Shaping a nanobody against the regulatory protein RecX

The nanobody covers a largely helical surface of RecX from Marinagarivorans algicola, where several tyrosines and an isoleucine lie near a short, charged loop. Every structure and outcome here comes from computation, and no affinity has been measured.

The target sequence: MNDELTEPSELYRWLYHKGIELLARREHGRSELQTKLQQKLTAHKRLKGEMAGPVNVAMTQALDKLEYYDYLNDERFVQAYVNSRINKGYGINRIQQELKQKGLADQLIDRHLSARDDGPLEDSMIYRTWYKKFRILAQEPKDRAKQQRFLLYRGFSHHEVSRLFDYLKSV

The starting nanobody: QVQLVESGGGLVQPGGRLRLSCAASGFTSRRPAVQWYRQSPGTERELVAAIPGKRDPTDYGDSVKGRFTISRDNAKTTVYLEMNSLKPEDTATYYCSARAQSQGYWGRGTQVTVSS

Here is the predicted structure of the unmutated complex.
Amino acid sequence: MNDELTEPSELYRWLYHKGIELLARREHGRSELQTKLQQKLTAHKRLKGEMAGPVNVAMTQALDKLEYYDYLNDERFVQAYVNSRINKGYGINRIQQELKQKGLADQLIDRHLSARDDGPLEDSMIYRTWYKKFRILAQEPKDRAKQQRFLLYRGFSHHEVSRLFDYLKSV
Amino acid sequence: QVQLVESGGGLVQPGGRLRLSCAASGFTSRRPAVQWYRQSPGTERELVAAIPGKRDPTDYGDSVKGRFTISRDNAKTTVYLEMNSLKPEDTATYYCSARAQSQGYWGRGTQVTVSS
Repeated sequence: MNDELTEPSELYRWLYHKGIELLARREHGRSELQTKLQQKLTAHKRLKGEMAGPVNVAMTQALDKLEYYDYLNDERFVQAYVNSRINKGYGINRIQQELKQKGLADQLIDRHLSARDDGPLEDSMIYRTWYKKFRILAQEPKDRAKQQRFLLYRGFSHHEVSRLFDYLKSV
Repeated sequence: QVQLVESGGGLVQPGGRLRLSCAASGFTSRRPAVQWYRQSPGTERELVAAIPGKRDPTDYGDSVKGRFTISRDNAKTTVYLEMNSLKPEDTATYYCSARAQSQGYWGRGTQVTVSS
């Protein structure tokens, strides 16, 4: 089929094609992609001049089309991001904060994080992160505080650290 | 292992035709979204054609629209670029790309040369 008879605006087509290029490199969330496309449009304007058409409309249309054809999918991005950050030893609080800063919806974030702490403590993310770094629960108060600070910095909660340390004292 | 392999490039006279293939292996989807790009020396890669993994519409760069057709064979996880009415300005290395598990992959490219 020849699409020339239903040609969309130059600005919309440009944004849509740039979106395909960015998404070919990696997954993005919708808000992140919108920001990058705006940055590319601003740079293009400096070099080649203004393209005709209302930017907000063309941007929304391009992003909606990218979602419709599944180039762009916030849920797929969140799933991949959570898996990657967990494998790097980060806790739920930090992952949640990072995703909120990327503009992902709270309900989507919470759905992908809520089931991860239901198992035995020895199989938990906090146990694996602690064990990889320290291996032995510190005996001295200052050294134990150092272990706690590390885990809090990684995004584990005070409650999670307390549960972990109580478990480790009992084994 | 995720891999993309382009084939079908070559030397052709102006007005000729070629069909490029992009064979995908190691993808969990049988219908990955695939893009063809081309690059001449000293230029940036440009999008030539795209086929999404979902629904049917295809997209083309303005310079090739009406002359090139992208299609897929889901049975072989292979995407084709049918190039007709080739011009000297179509001379470039052609690359296919696809994303798997949040990461983009590229083939090594195949050379197309259009010269009399």

Numbering runs sequentially along each chain, without an antibody scheme. Initially, the binder's CDR2 loop meets RecX Tyr16, Tyr68, Tyr69 and Tyr71, while CDR3 follows RecX from Leu23 to Glu27. Each trial changes the parent, meaning the best design so far.

Judge the Q101G variant: does predicted binding drop?

Result: No, the prediction holds steady, and the parent stays. In CDR3, Gln101 has no consistent contact and glycine only grazes RecX Glu27, so this side chain seems to contribute little.

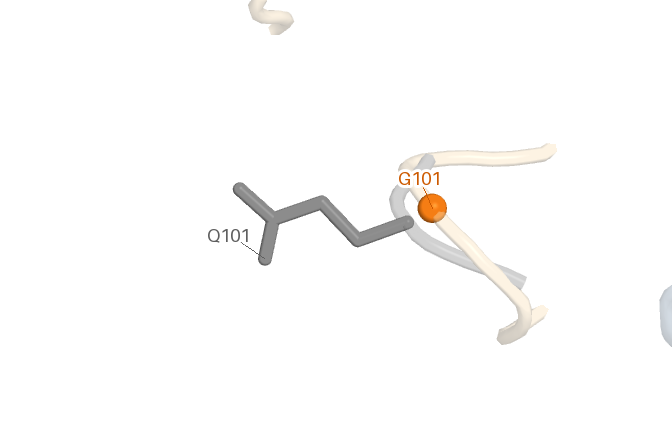
Q101G, old side chain gray and new orange, with no target residue (blue in other close-ups) near enough to draw. Only one of the repeated predictions is pictured each time, with dashes for its possible hydrogen bonds; a bond that most other predictions lack is treated as absent in the text.

Is the binder worse than its parent after S97V and G104L?

Result: Yes, it is predicted to bind far worse. In the parent's CDR3, Ser97 brushes RecX Ala24, and Gly104 forms a backbone-to-backbone hydrogen bond with RecX Arg25. The variant cannot be placed reliably. Added bulk may obstruct this close approach, though neither change is isolated.

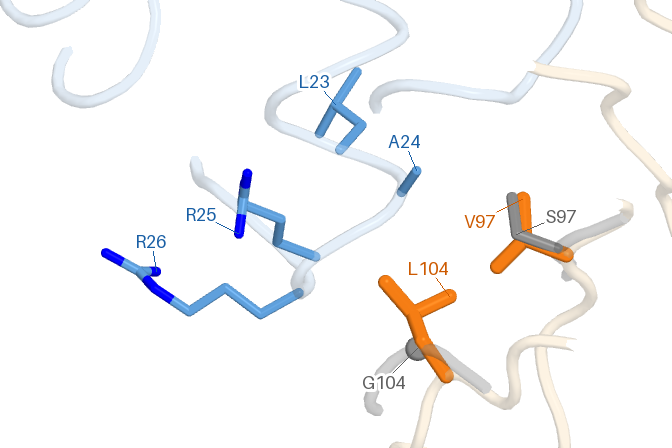
S97V and G104L beside RecX Leu23, Ala24, Arg25 and Arg26.

Is the P52V variant predicted to bind more strongly?

Result: No, it is expected to bind more weakly. Pro52 in CDR2 rests against RecX Tyr69 and Tyr71. With valine the binder's position is uncertain; perhaps a branched side chain fits those rings poorly.

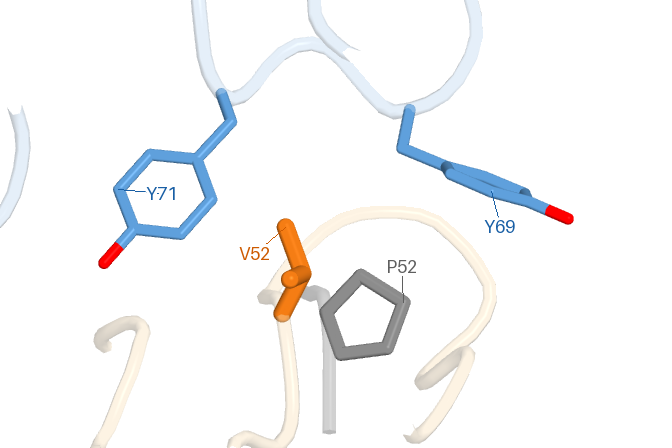
P52V beside RecX Tyr69 and Tyr71.

Judge R55Q with R99N: does predicted binding drop?

Result: Yes, the prediction drops sharply. Binder Arg55 hydrogen-bonds to RecX Tyr68, while binder Arg99 forms a salt bridge with RecX Glu27 and hydrogen-bonds to the target backbone at Leu23 and Tyr71. No dependable complex emerges, and either loss could be responsible.

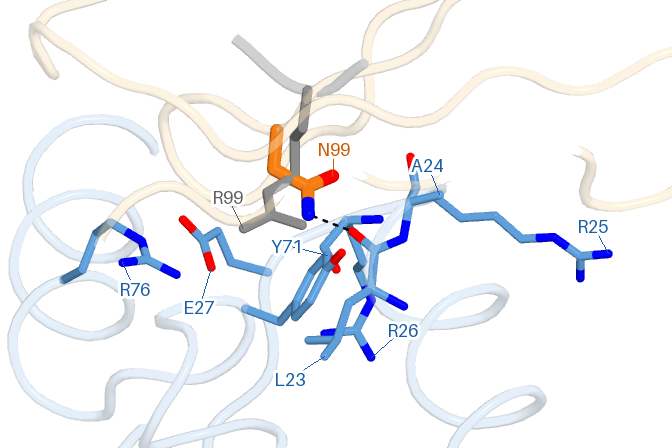
R99N among RecX Leu23, Glu27, Tyr71 and Arg76.

Is the binder worse after D59Q and S102T?

Result: Yes, modelled binding is much worse. Asp59 in CDR2 hydrogen-bonds to RecX Tyr16 and pairs with the charge of RecX Lys65. Ser102 in CDR3 bonds backbone to backbone with RecX Glu27. The variant's contacts are too uncertain to show which change matters.

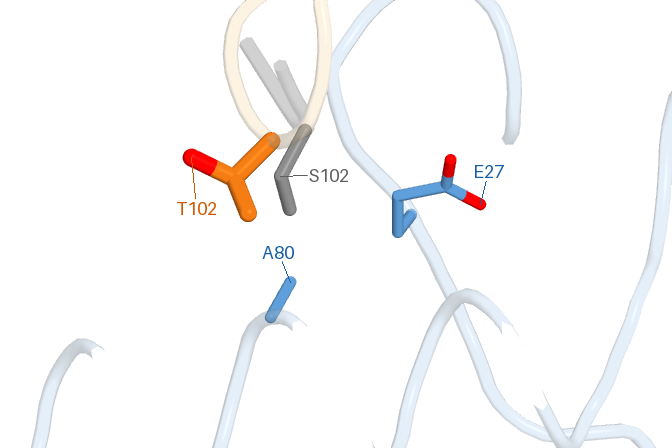
S102T, overlaid on the parent's pose, near RecX Glu27 and Ala80.

Are K54L and R55Y predicted to strengthen binding?

Result: No, predicted binding is far weaker. Binder Lys54 lies against RecX Asp70, and binder Arg55 against RecX Tyr68 and Tyr69. The variant finds no convincing placement, suggesting that nearby tyrosines do not guarantee a welcome for hydrophobic side chains.

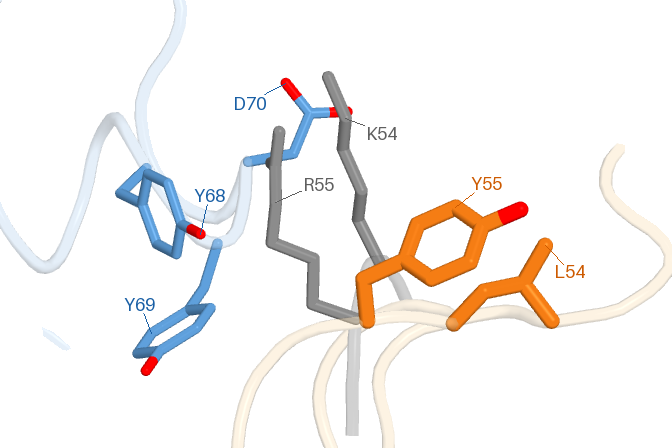
K54L and R55Y, overlaid on the parent's pose, near RecX Tyr68, Tyr69 and Asp70.

Judge R99N alone: does predicted binding drop?

Result: Yes, the prediction falls steeply, with no reliable pose. Asparagine is neutral and probably too short to replace arginine's bonds to RecX Glu27 and the target backbone. This change could by itself account for the earlier loss with R55Q.

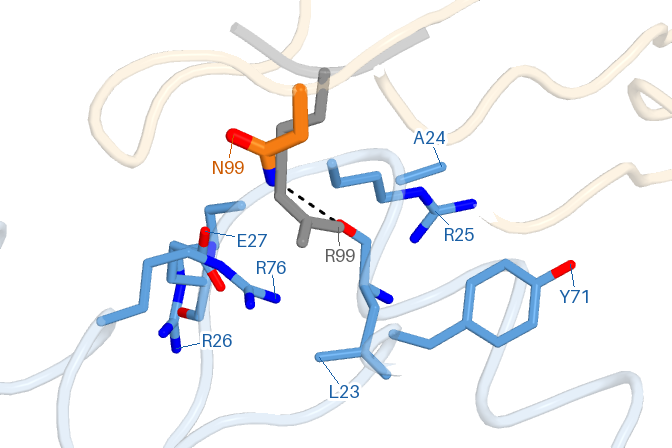
R99N beside RecX Leu23, Arg26, Glu27 and Tyr71.

Is the binder worse after I51T and R55W?

Result: Yes, computed binding is far worse. Binder Ile51 only skims RecX Tyr71, but may support CDR2 from within. Tryptophan may also be too bulky where Arg55 meets RecX Tyr68. Without a trustworthy pose, both ideas remain guesses.

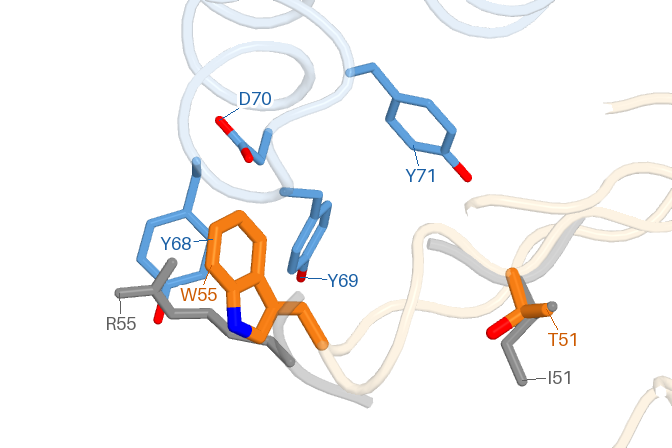
I51T and R55W, overlaid on the parent's pose, near RecX Tyr68 through Tyr71.

Is the P52E variant predicted to bind more strongly?

Result: No, it is expected to bind much more weakly. Its placement is unresolved, but burying a charge where proline meets RecX Tyr69 and Tyr71 would probably be costly.

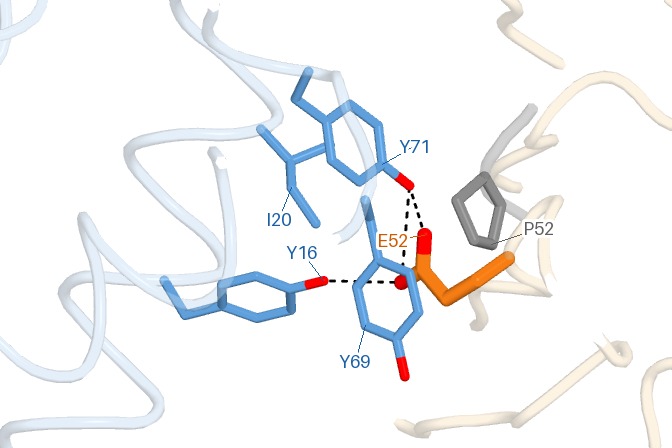
P52E among RecX Tyr16, Ile20, Tyr69 and Tyr71.

Judge the S102N variant: does predicted binding drop?

Result: No, the prediction climbs, and this becomes the parent. Serine contacts only RecX Glu27. Asparagine still hydrogen-bonds to that residue's backbone and also reaches RecX Arg26 and Ala80. The broader contact apparently outweighs the loss of binder Arg99's bond to the backbone of RecX Tyr71.

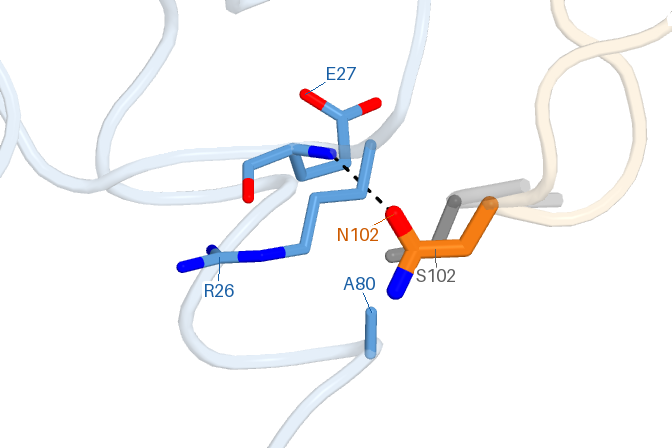
S102N beside RecX Arg26, Glu27 and Ala80.

Is the binder worse than this parent after I51D and S97G?

Result: Yes, it is predicted to bind far worse, with no settled pose. The original residues scarcely touch RecX Tyr71 and Ala24, so contacts explain little. A charge at binder position 51 might disturb the nanobody's own fold.

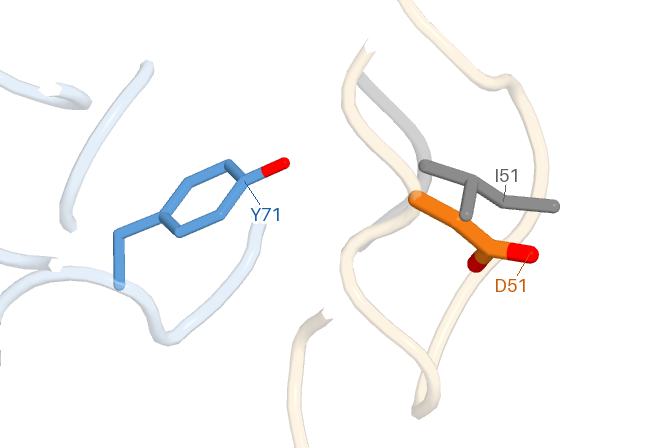
I51D near RecX Tyr71.

Is the N102A variant predicted to bind more strongly?

Result: No, modelled binding weakens. Alanine keeps a backbone bond with RecX Glu27 but loses RecX Arg26 and Ala80. Binder Arg55 and Arg99 regain hydrogen bonds, apparently without making up for the shorter reach.

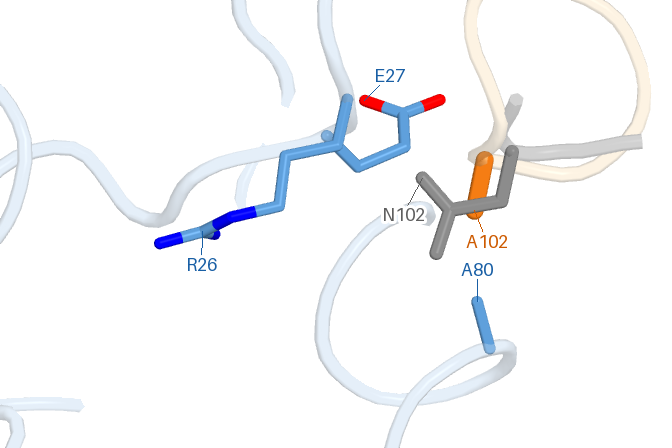
N102A beside RecX Arg26, Glu27 and Ala80.

Judge the Q103L variant: does predicted binding drop?

Result: Yes, the prediction drops. Both side chains at this CDR3 position merely graze RecX Arg25. The cost may be indirect, since neighbouring Asn102 loses contact with RecX Arg26.

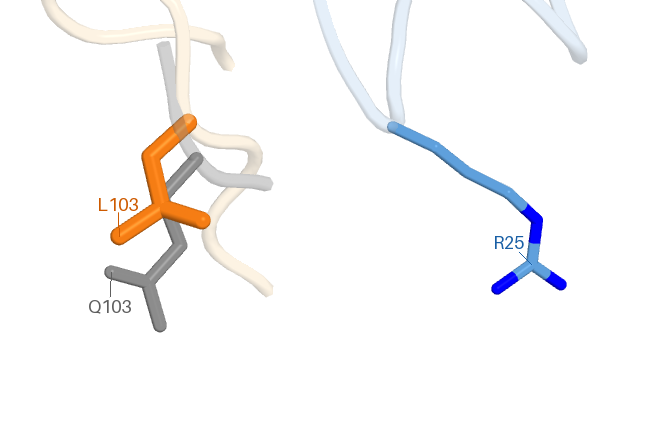
Q103L near RecX Arg25.

Is the binder worse after N102Q?

Result: Yes, computed binding is much worse. Glutamine still touches RecX Glu27 and Ala80, but loses RecX Arg26 and the hydrogen bond to Glu27's backbone. One extra methylene seems to put the same amide out of position.

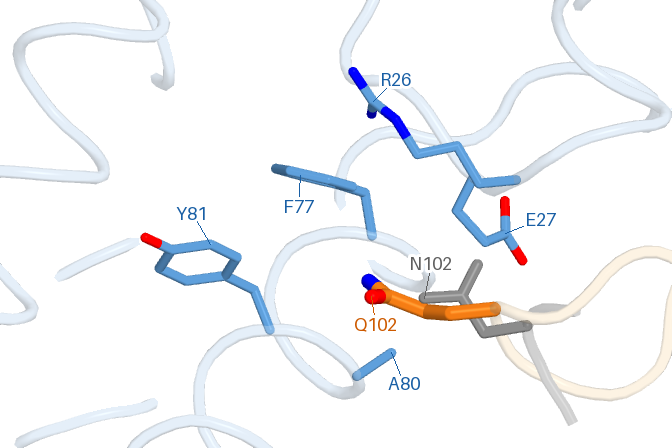
N102Q among RecX Arg26, Glu27, Phe77, Ala80 and Tyr81.

Are Q35R and N102Q together predicted to strengthen binding?

Result: No, predicted binding is far weaker, and the pose is uncertain. Gln35 in CDR1 rests on RecX Ile20, an unpromising partner for a charge. However, N102Q is already costly alone, so arginine's own effect is unknown.

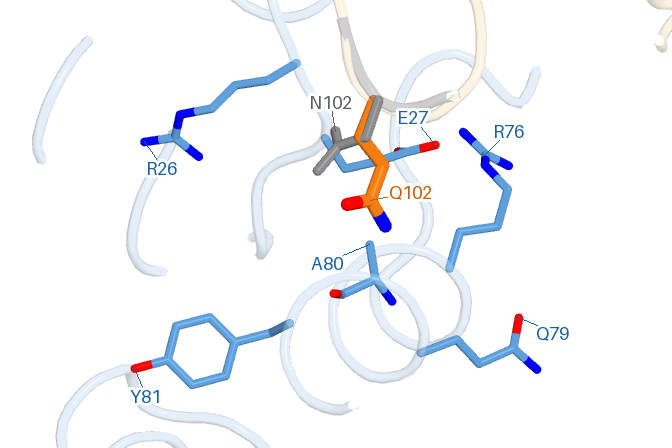
N102Q, overlaid on the parent's pose, near RecX Arg26, Glu27 and Ala80.

Judge P52A with R55D: does predicted binding drop?

Result: No, the prediction rises, and both changes carry forward. Ala52 keeps proline's contact with RecX Tyr71 but not Tyr69. Asp55 has no steady contact, while binder Lys54 takes over arginine's bond to the backbone of RecX Tyr68 and leans on Tyr69. Removing proline may let CDR2 resettle, but neither change can claim the credit alone.

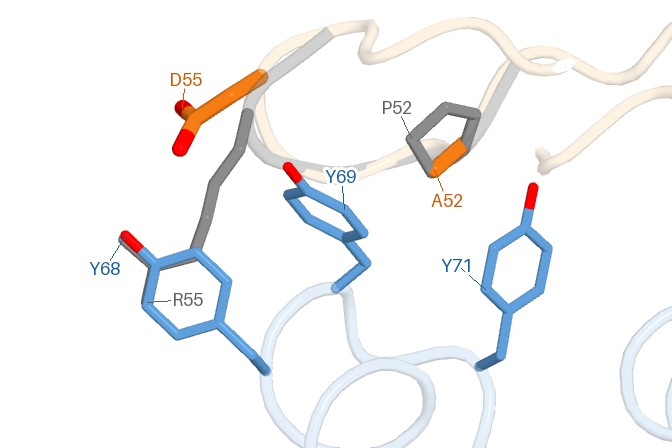
P52A and R55D beside RecX Tyr68, Tyr69 and Tyr71.

Is the binder worse after P57G and D59N?

Result: No, it is predicted to bind better, and becomes the parent. Gly57 only brushes RecX Tyr69, where proline rested. Asn59 gives up aspartate's bonds to RecX Tyr16 and Lys65, but lies against Tyr16 and Ile20 and hydrogen-bonds to RecX His17. Binder framework residue Leu47 gains a backbone bond to that histidine and contact with RecX Ile20, while binder Gln35, Tyr37 and Lys54 each lose a contact. Together, the changes seem to reseat the binder on this helix.

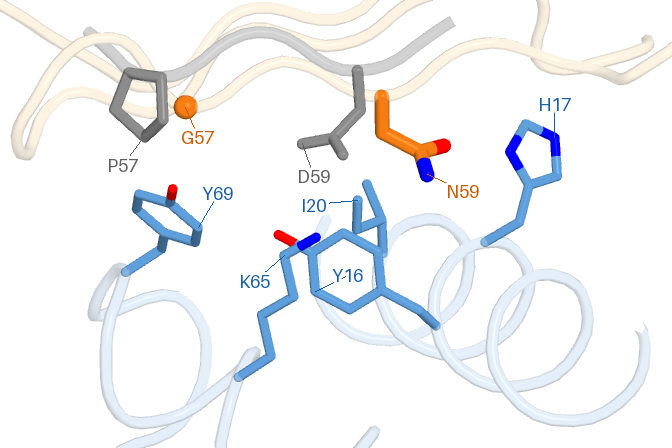
P57G and D59N among RecX Tyr16, His17, Ile20, Lys65 and Tyr69.

Are I51R and G57L predicted to strengthen binding?

Result: No, expected binding is far weaker, with no dependable placement. Binder Ile51 and Gly57 make only glancing contact around RecX Tyr69 and Tyr71, so lost contacts hardly explain it. A distorted CDR2 is one possibility.

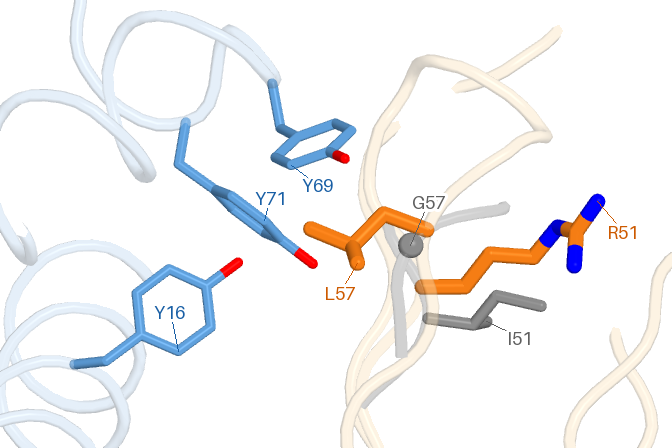
I51R and G57L near RecX Tyr16, Tyr69 and Tyr71.

The best design carries P52A, R55D, P57G, D59N and S102N. Its interface is confidently modelled, and it is predicted to bind far better than the starting nanobody.

Its sequence: QVQLVESGGGLVQPGGRLRLSCAASGFTSRRPAVQWYRQSPGTERELVAAIAGKDDGTNYGDSVKGRFTISRDNAKTTVYLEMNSLKPEDTATYYCSARAQNQGYWGRGTQVTVSS

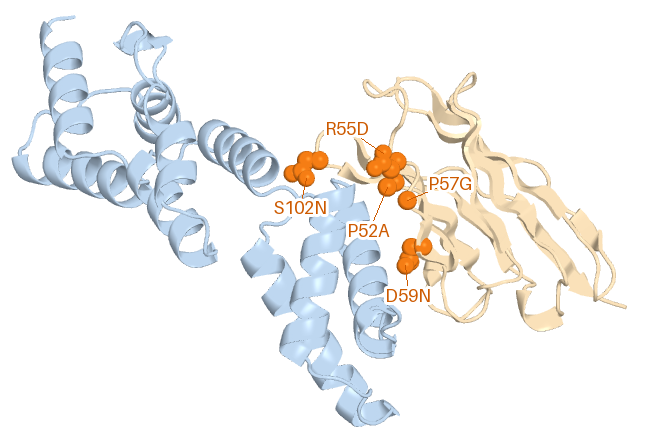
The final complex, with RecX pale blue, the binder pale orange and side chains that differ from the start as orange spheres.

What, then, does RecX want? At its charged loop, the predictions favor a long, positive arginine at binder position 99 to pair with RecX Glu27. At binder position 102 they favor asparagine, which bonds to Glu27's backbone while reaching RecX Arg26 and Ala80; alanine seems too short and glutamine too long.

Against RecX Tyr68, Tyr69 and Tyr71, they favor the binder's small Ala52 paired with Asp55, alongside Lys54. In the final model, both Lys54 and Asp55 hydrogen-bond to RecX Tyr68. Along RecX Tyr16, His17 and Ile20, they favor the binder's neutral Asn59 paired with Gly57, supported by hydrophobic Leu47.

The predictions argue against valine or glutamate at binder position 52 and leucine at 103. They also advise caution in replacing binder Ile51, Ser97 or Gly104, or putting an aromatic ring at 55, although that evidence comes only from paired changes.